Substitutions in a nanobody against a Listeria NUDIX hydrolase

The target is a NUDIX hydrolase from Listeria: MKRSIHVQAFVYNEKKDEILIVRNRNLAWAFPGGHVEANQTMEEALASIVKEQTNIDIEIESILHCKERRATWEHVCTFVFRAKPVGEMIATSSDDNIFRVKWIPIPLADDLLPIDQLSLNELVRSEGVLYENYT

The starting nanobody, numbered sequentially like the target, is: QLQLVETGGGLVKPGGSLRLSCVVSGFTVSSSFIAWVRQAPGKELEWVSDIIAAIGDIYYADSVKGRFTISTDNAKNTLYLQMSSLKPEDTAVYYCARVRSYDGKPIAYWGQGTQVTVSS

Co-folded model of the target and the binder:
Amino acid sequence: MKRSIHVQAFVYNEKKDEILIVRNRNLAWAFPGGHVEANQTMEEALASIVKEQTNIDIEIESILHCKERRATWEHVCTFVFRAKPVGEMIATSSDDNIFRVKWIPIPLADDLLPIDQLSLNELVRSEGVLYENYT
Amino acid sequence: QLQLVETGGGLVKPGGSLRLSCVVSGFTVSSSFIAWVRQAPGKELEWVSDIIAAIGDIYYADSVKGRFTISTDNAKNTLYLQMSSLKPEDTAVYYCARVRSYDGKPIAYWGQGTQVTVSS
């Protein structure tokens, strides 16, 4: 049984009503995100991963959603964070596993993202719950 | 109800041109992520090109860049692939595909394909 923590960022640009999404090598679009390493907090992992995958600096605001998947060989907990972009808005990737990075308008992005994803309108409206890091 | 139908394949000499069409029903081409993929005999599927027309986002594989052009006709809900300077290596069945994901994995919906044969 392999246990892991994954994080994803709902990076919302309020001014343009756009979100940041990435396309990995399996050709699917997704929120920026990935595995939290043993030596990192979720906050550290998310900031680093988003920077690597998109070149966007973020300010983490809250936890919007937690997903858990337990299967025969793996146990994964995924936390989806609301974040806002800070500083420069030019999205590019330095992560070899990321094929494309785009800012996408909410109406269009909702149709691109996973079928089992909560609707983007729900995510935009949600304030989420407080994330506290005591390390 | 979701349907993609590819047409326009055929036999063509090296250096020739063809235009493939994919007529789509069940979803709107202009606001969807749609791709052309191909499979040559005995080979794995190869990603050729993709488009999100609503934002002008287009990709071409290196093997076809400069020779193929992807486009849409939104009024006809149709995707096109204009192929020029065709080579024997372009011989394949070409599929029009819509890619989504579920449970972190890609799900592709595609048609029956159309055969393109480039031979002298």

All structures and binding effects here are computed, not measured.

1. The first mutant is P106→L, in the binder's CDR3, where proline only grazes target N26. Its predicted binding outperforms the starting design, making it the running best. The leucine rests against target L27 and A28, probably covering a nonpolar patch of strand that proline reaches poorly.

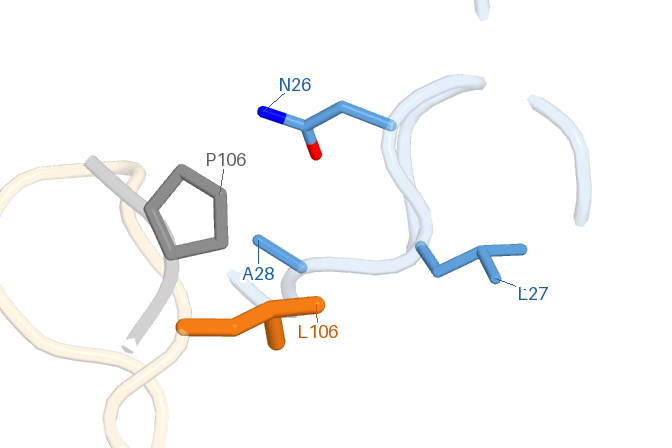
P106→L beside target N26, L27 and A28, with the old side chain gray, the new one orange and target residues blue. The close-ups each come from a single predicted structure, whose polar contacts are dashed; the description keeps to bonds found in a majority of the models.

2. T28→S and F33→W both lie in CDR1. The threonine has no lasting contact, while the phenylalanine lies against target R23, W29 and L112. Predicted binding goes up, and both substitutions are kept. Serine remains uninvolved and tryptophan keeps the same three partners. Its larger ring may cover them better, though neither change is tested alone.

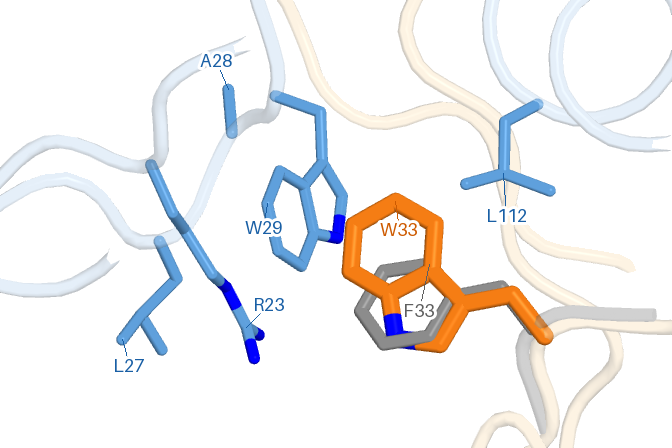
F33→W among target R23, W29 and L112.

3. W33→Y and L106→Y replace the ring on target R23, W29 and L112 and the leucine on target L27 and A28. This mutant is expected to bind far less tightly than the running best. Binder Y33 hydrogen-bonds to R23 and retains the other two partners, but Y106 finds no stable contact. That loss, along with broken hydrogen bonds from binder S101 to the target backbone, may explain the drop.

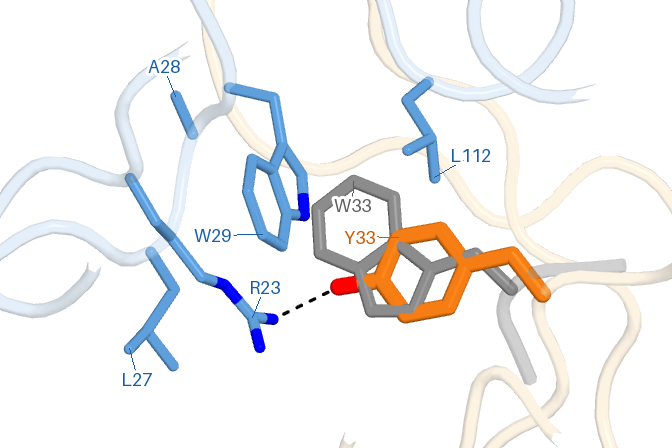
W33→Y among target R23, W29 and L112.

4. S31→D puts a charge on a CDR1 residue that just brushes target L108 and D111. Predicted affinity stays about the same, so the running best keeps serine. Aspartate is equally peripheral, presumably too distant for its charge to matter much.

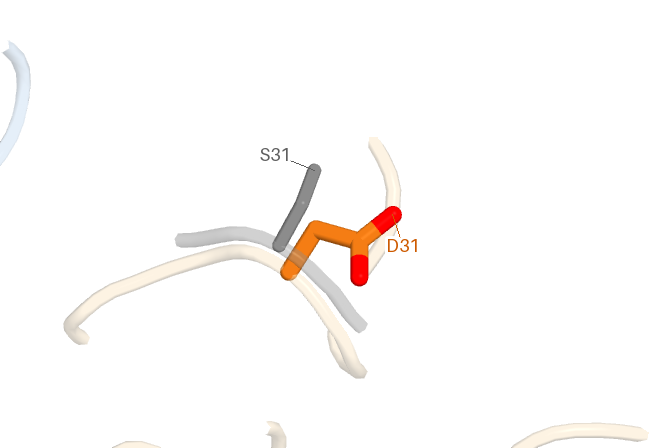
S31→D, with no target residue close enough to draw.

5. Y102→D and L106→P alter CDR3. The tyrosine touches target P114 and hydrogen-bonds to D116, and the leucine covers target L27 and A28. Modelled binding falls far short of the running best. The aspartate sits near the like charge of D116, and proline reaches only A28, so repulsion and lost packing could both contribute.

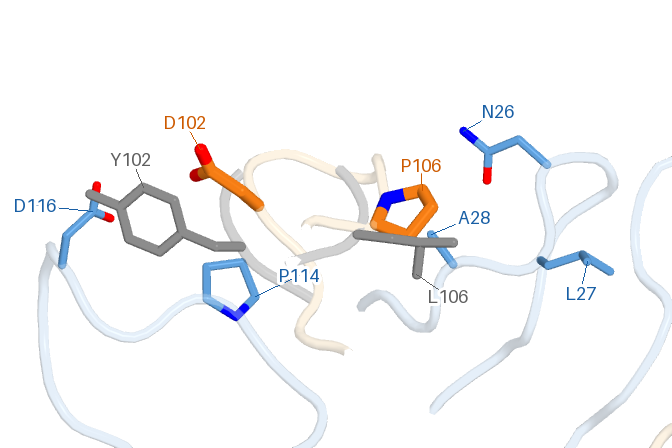
L106→P and Y102→D with target L27, A28, P114 and D116.

6. R100→M and Y102→V change two CDR3 residues that lean on target P114. The arginine also hydrogen-bonds to the backbone of target D111, and the tyrosine to D116. Computed binding goes up, and this becomes the running best. Methionine contacts target L112 and P114, valine stays on P114, and binder S101 gains target L113. This nonpolar stretch seems to reward packing more than those hydrogen bonds.

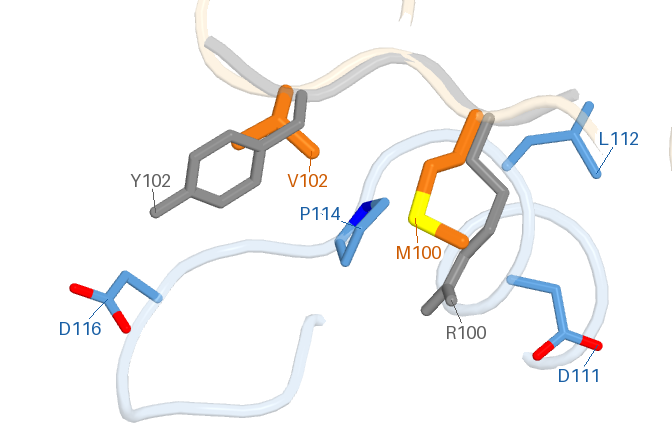
R100→M and Y102→V with target D111, L112, P114 and D116.

7. D50→G replaces the CDR2 aspartate salt-bridged to target R23, and L106→T the leucine on target L27 and A28. The mutant is predicted to bind far less tightly than the running best. It cannot be placed reliably on the target, so there are no new contacts to interpret. Giving up a charge pair and nonpolar bulk together is a plausible cause.

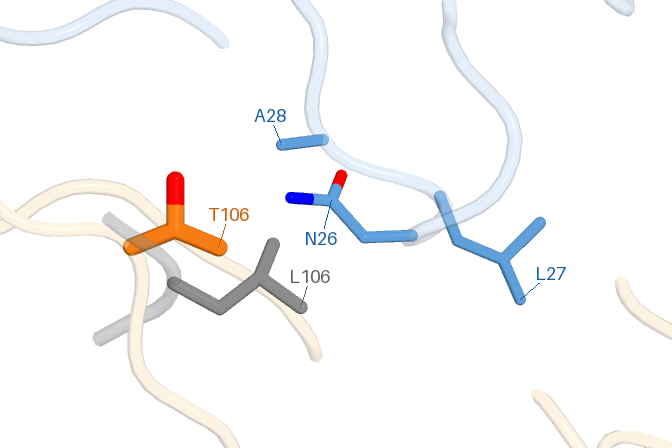
L106→T near target N26, L27 and A28.

8. I58→F and Y59→R are neighbours in CDR2. The isoleucine's backbone hydrogen-bonds to target R100, and the tyrosine sits on target L27 and F99. With both changes, affinity is expected to fall sharply. The backbone bond survives, and arginine keeps F99 but trades L27 for a hydrogen bond to the backbone of target R25. That may be poor compensation, especially as binder D57 also switches a salt bridge from target K102 to R23.

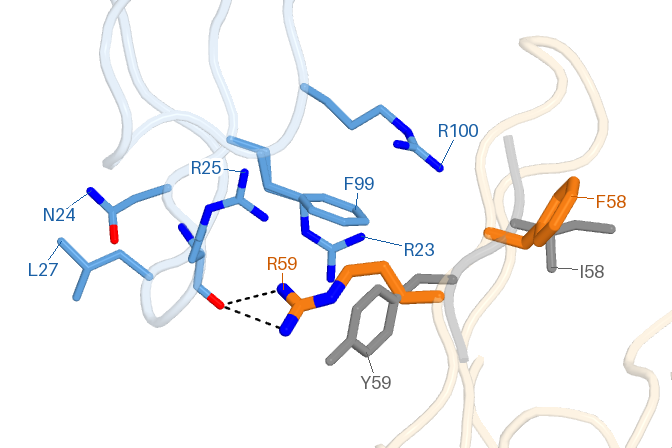
Y59→R and I58→F with target R25, L27, F99 and R100.

9. S31→R changes the peripheral CDR1 serine, and S101→A a CDR3 serine that touches target L113 and hydrogen-bonds to the backbones of W29 and L112. The mutant underperforms the running best in predicted binding. Arginine only skims target L108, while alanine shifts to target D111 and P114. Losing the hydroxyl may let CDR3 slip, since binder M100 and V102 leave P114 and binder D103 loses its salt bridge to target K67.

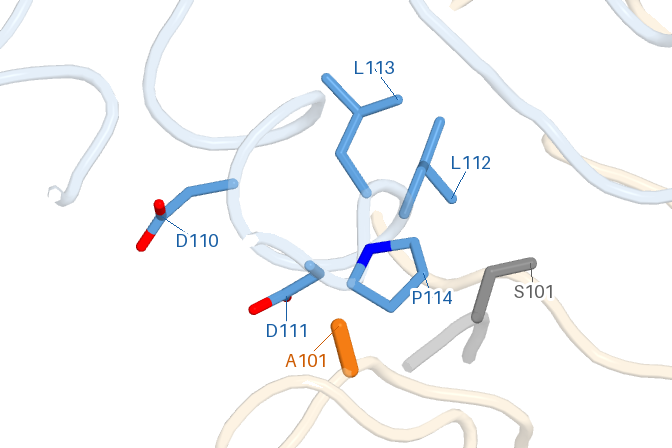
S101→A beside target D111, L112, L113 and P114, with the old binder superposed on the new pose.

10. S31→N and W33→E replace that same peripheral serine and the tryptophan resting on target W29 and L112. Predicted binding is far down on the running best. Asparagine stays at the margin, while glutamate forms a salt bridge with target R23 and a hydrogen bond with W29. These polar links apparently cannot replace a broad aromatic surface.

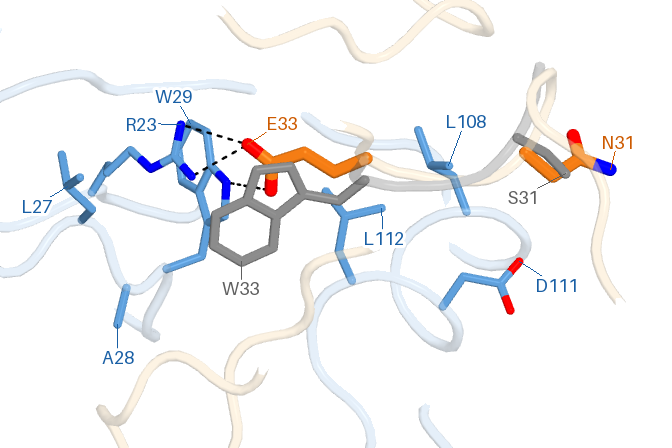
W33→E and S31→N with target R23, W29, L108, D111 and L112.

11. R98→I replaces the CDR3 arginine paired with target D111, and L106→F the leucine on target L27 and A28. The mutant is expected to bind much more weakly than the running best. Isoleucine finds no steady partner, and phenylalanine keeps A28 but leaves L27 for target L112 and P114. Either the missing salt bridge or the rearranged CDR3 contacts could be responsible.

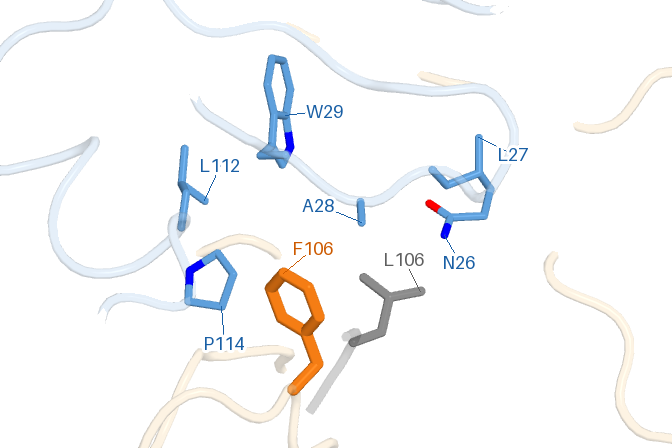
L106→F with target L27, A28, L112 and P114.

12. D50→E lengthens the acid paired with target R23, and S101→Y enlarges the serine bonded to the backbones of target W29 and L112. Modelled affinity decreases steeply. Glutamate preserves the salt bridge, and tyrosine spreads over target A28, L112, L113 and P114 without serine's hydrogen bonds. The added bulk may unseat the binder, whose W47 and I52 both lose packing.

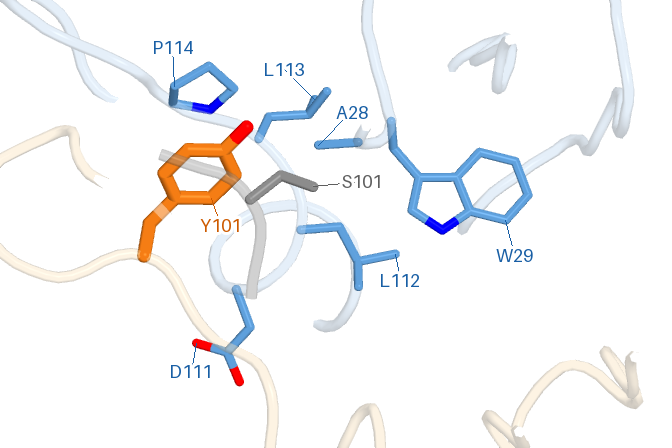
S101→Y with target A28, L112, L113 and P114, the old binder superposed on the new pose.

13. D103→N neutralizes the CDR3 partner of target K67, and L106→F again replaces the leucine on target L27 and A28. Predicted binding trails the running best by a wide margin. Asparagine merely brushes target D116, and phenylalanine moves to target L112 and P114. As in mutant 11, a lost salt bridge and a displaced side chain are both suspects.

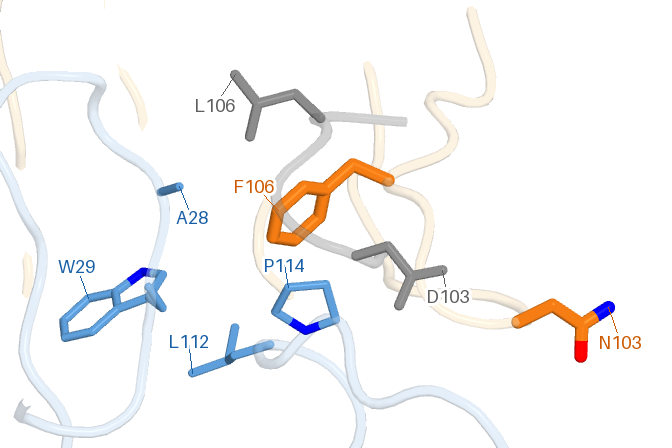
L106→F and D103→N with target A28, W29, L112 and P114, the old binder superposed on the new pose.

14. I55→P changes a CDR2 residue lying on target K102 and I104, and G104→A a CDR3 glycine grazing target N26 and A28. Computed binding is far below the running best. Proline retains only I104, and alanine adds nothing. These modest contact changes hardly explain the drop, though either substitution could strain its loop.

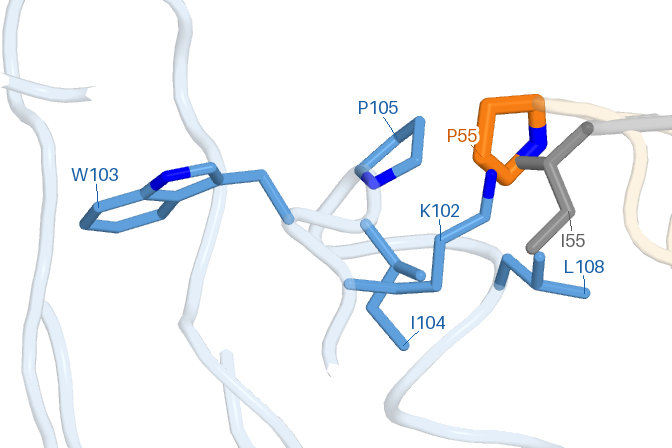
I55→P beside target K102 and I104.

15. V102→Y restores tyrosine where valine touches target P114. Taken alone, this substitution is predicted to loosen binding relative to the running best. Tyrosine keeps P114 and regains its hydrogen bond to target D116, but binder S101 loses target L113. Valine is therefore favored in this background, perhaps because it lets the neighbouring serine settle better.

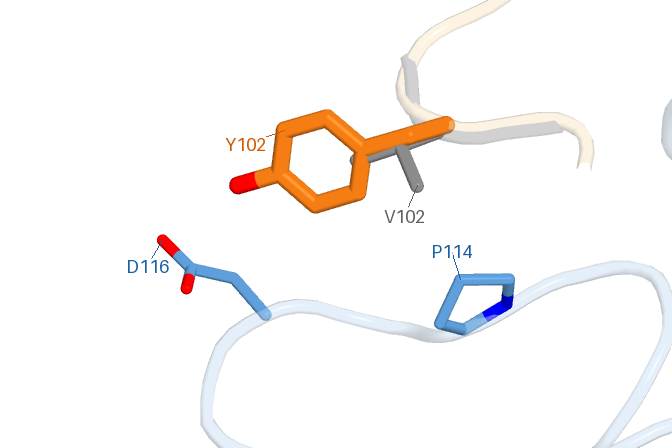
V102→Y with target P114 and D116.

16. S31→D revisits the peripheral serine, and M100→R replaces the methionine on target L112 and P114. Affinity is expected to decrease. Aspartate stays marginal, while arginine forms a salt bridge with target D111 and binder S101 loses its hold on the target backbone. Since S31→D made little difference earlier, the arginine is the likelier cause.

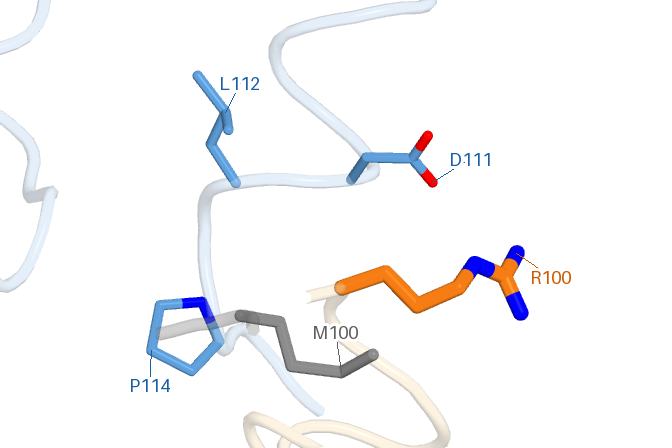
M100→R with target D111, L112 and P114.

17. W33→M replaces the ring on target W29 and L112, and S101→I the serine bonded to their backbones. The mutant greatly underperforms the running best in modelled binding. Methionine makes only glancing contact, and isoleucine sits on target P114, which binder M100 and V102 both lose. Weaker packing and missing hydrogen bonds may share the blame.

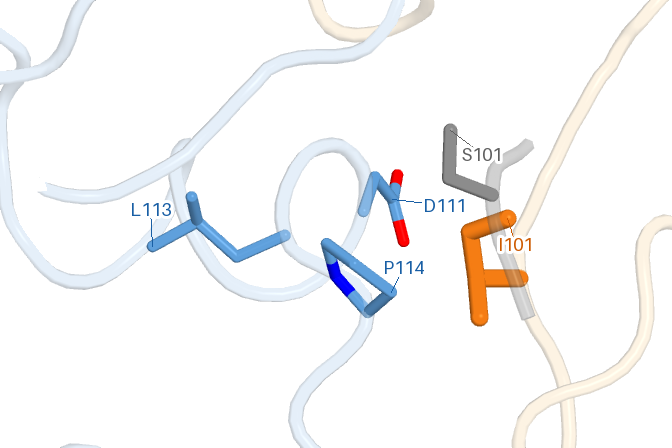
S101→I with target D111, L113 and P114, the old binder superposed on the new pose.

The overall best is mutant 6, which carries T28→S, F33→W, R100→M, Y102→V and P106→L. It is predicted to bind far better than the starting design, through a confidently modelled interface.

Its sequence is: QLQLVETGGGLVKPGGSLRLSCVVSGFSVSSSWIAWVRQAPGKELEWVSDIIAAIGDIYYADSVKGRFTISTDNAKNTLYLQMSSLKPEDTAVYYCARVMSVDGKLIAYWGQGTQVTVSS

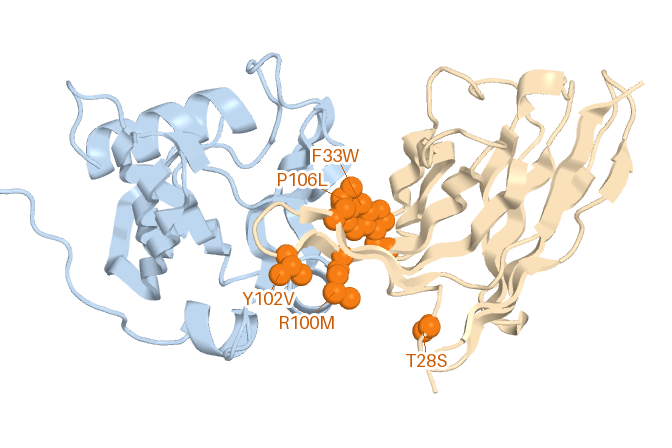
The final complex, with the target pale blue, the binder pale orange and side chains that differ from the start as orange spheres.

The predictions favor a binder that covers the target's nonpolar residues L27, A28, W29, L112 and P114 with well-fitted side chains: a broad aromatic at binder position 33, leucine at 106, methionine at 100 and a compact valine at 102. Binder W47, I52, I55 and Y59 extend this packing, and a small serine at 101 ties CDR3 to the target backbone. They also favor keeping the salt bridges from binder D50 to target R23, D57 to target R100 and K102, R98 to target D111, and D103 to target K67.

The predictions discourage smaller or charged residues at binder position 33, rings or shorter side chains at 106, bulk or loss of the hydroxyl at 101, and an acid facing target D116, although most of this evidence comes from paired substitutions. On this surface, a new hydrogen bond or salt bridge does not appear to be worth the nonpolar packing it displaces.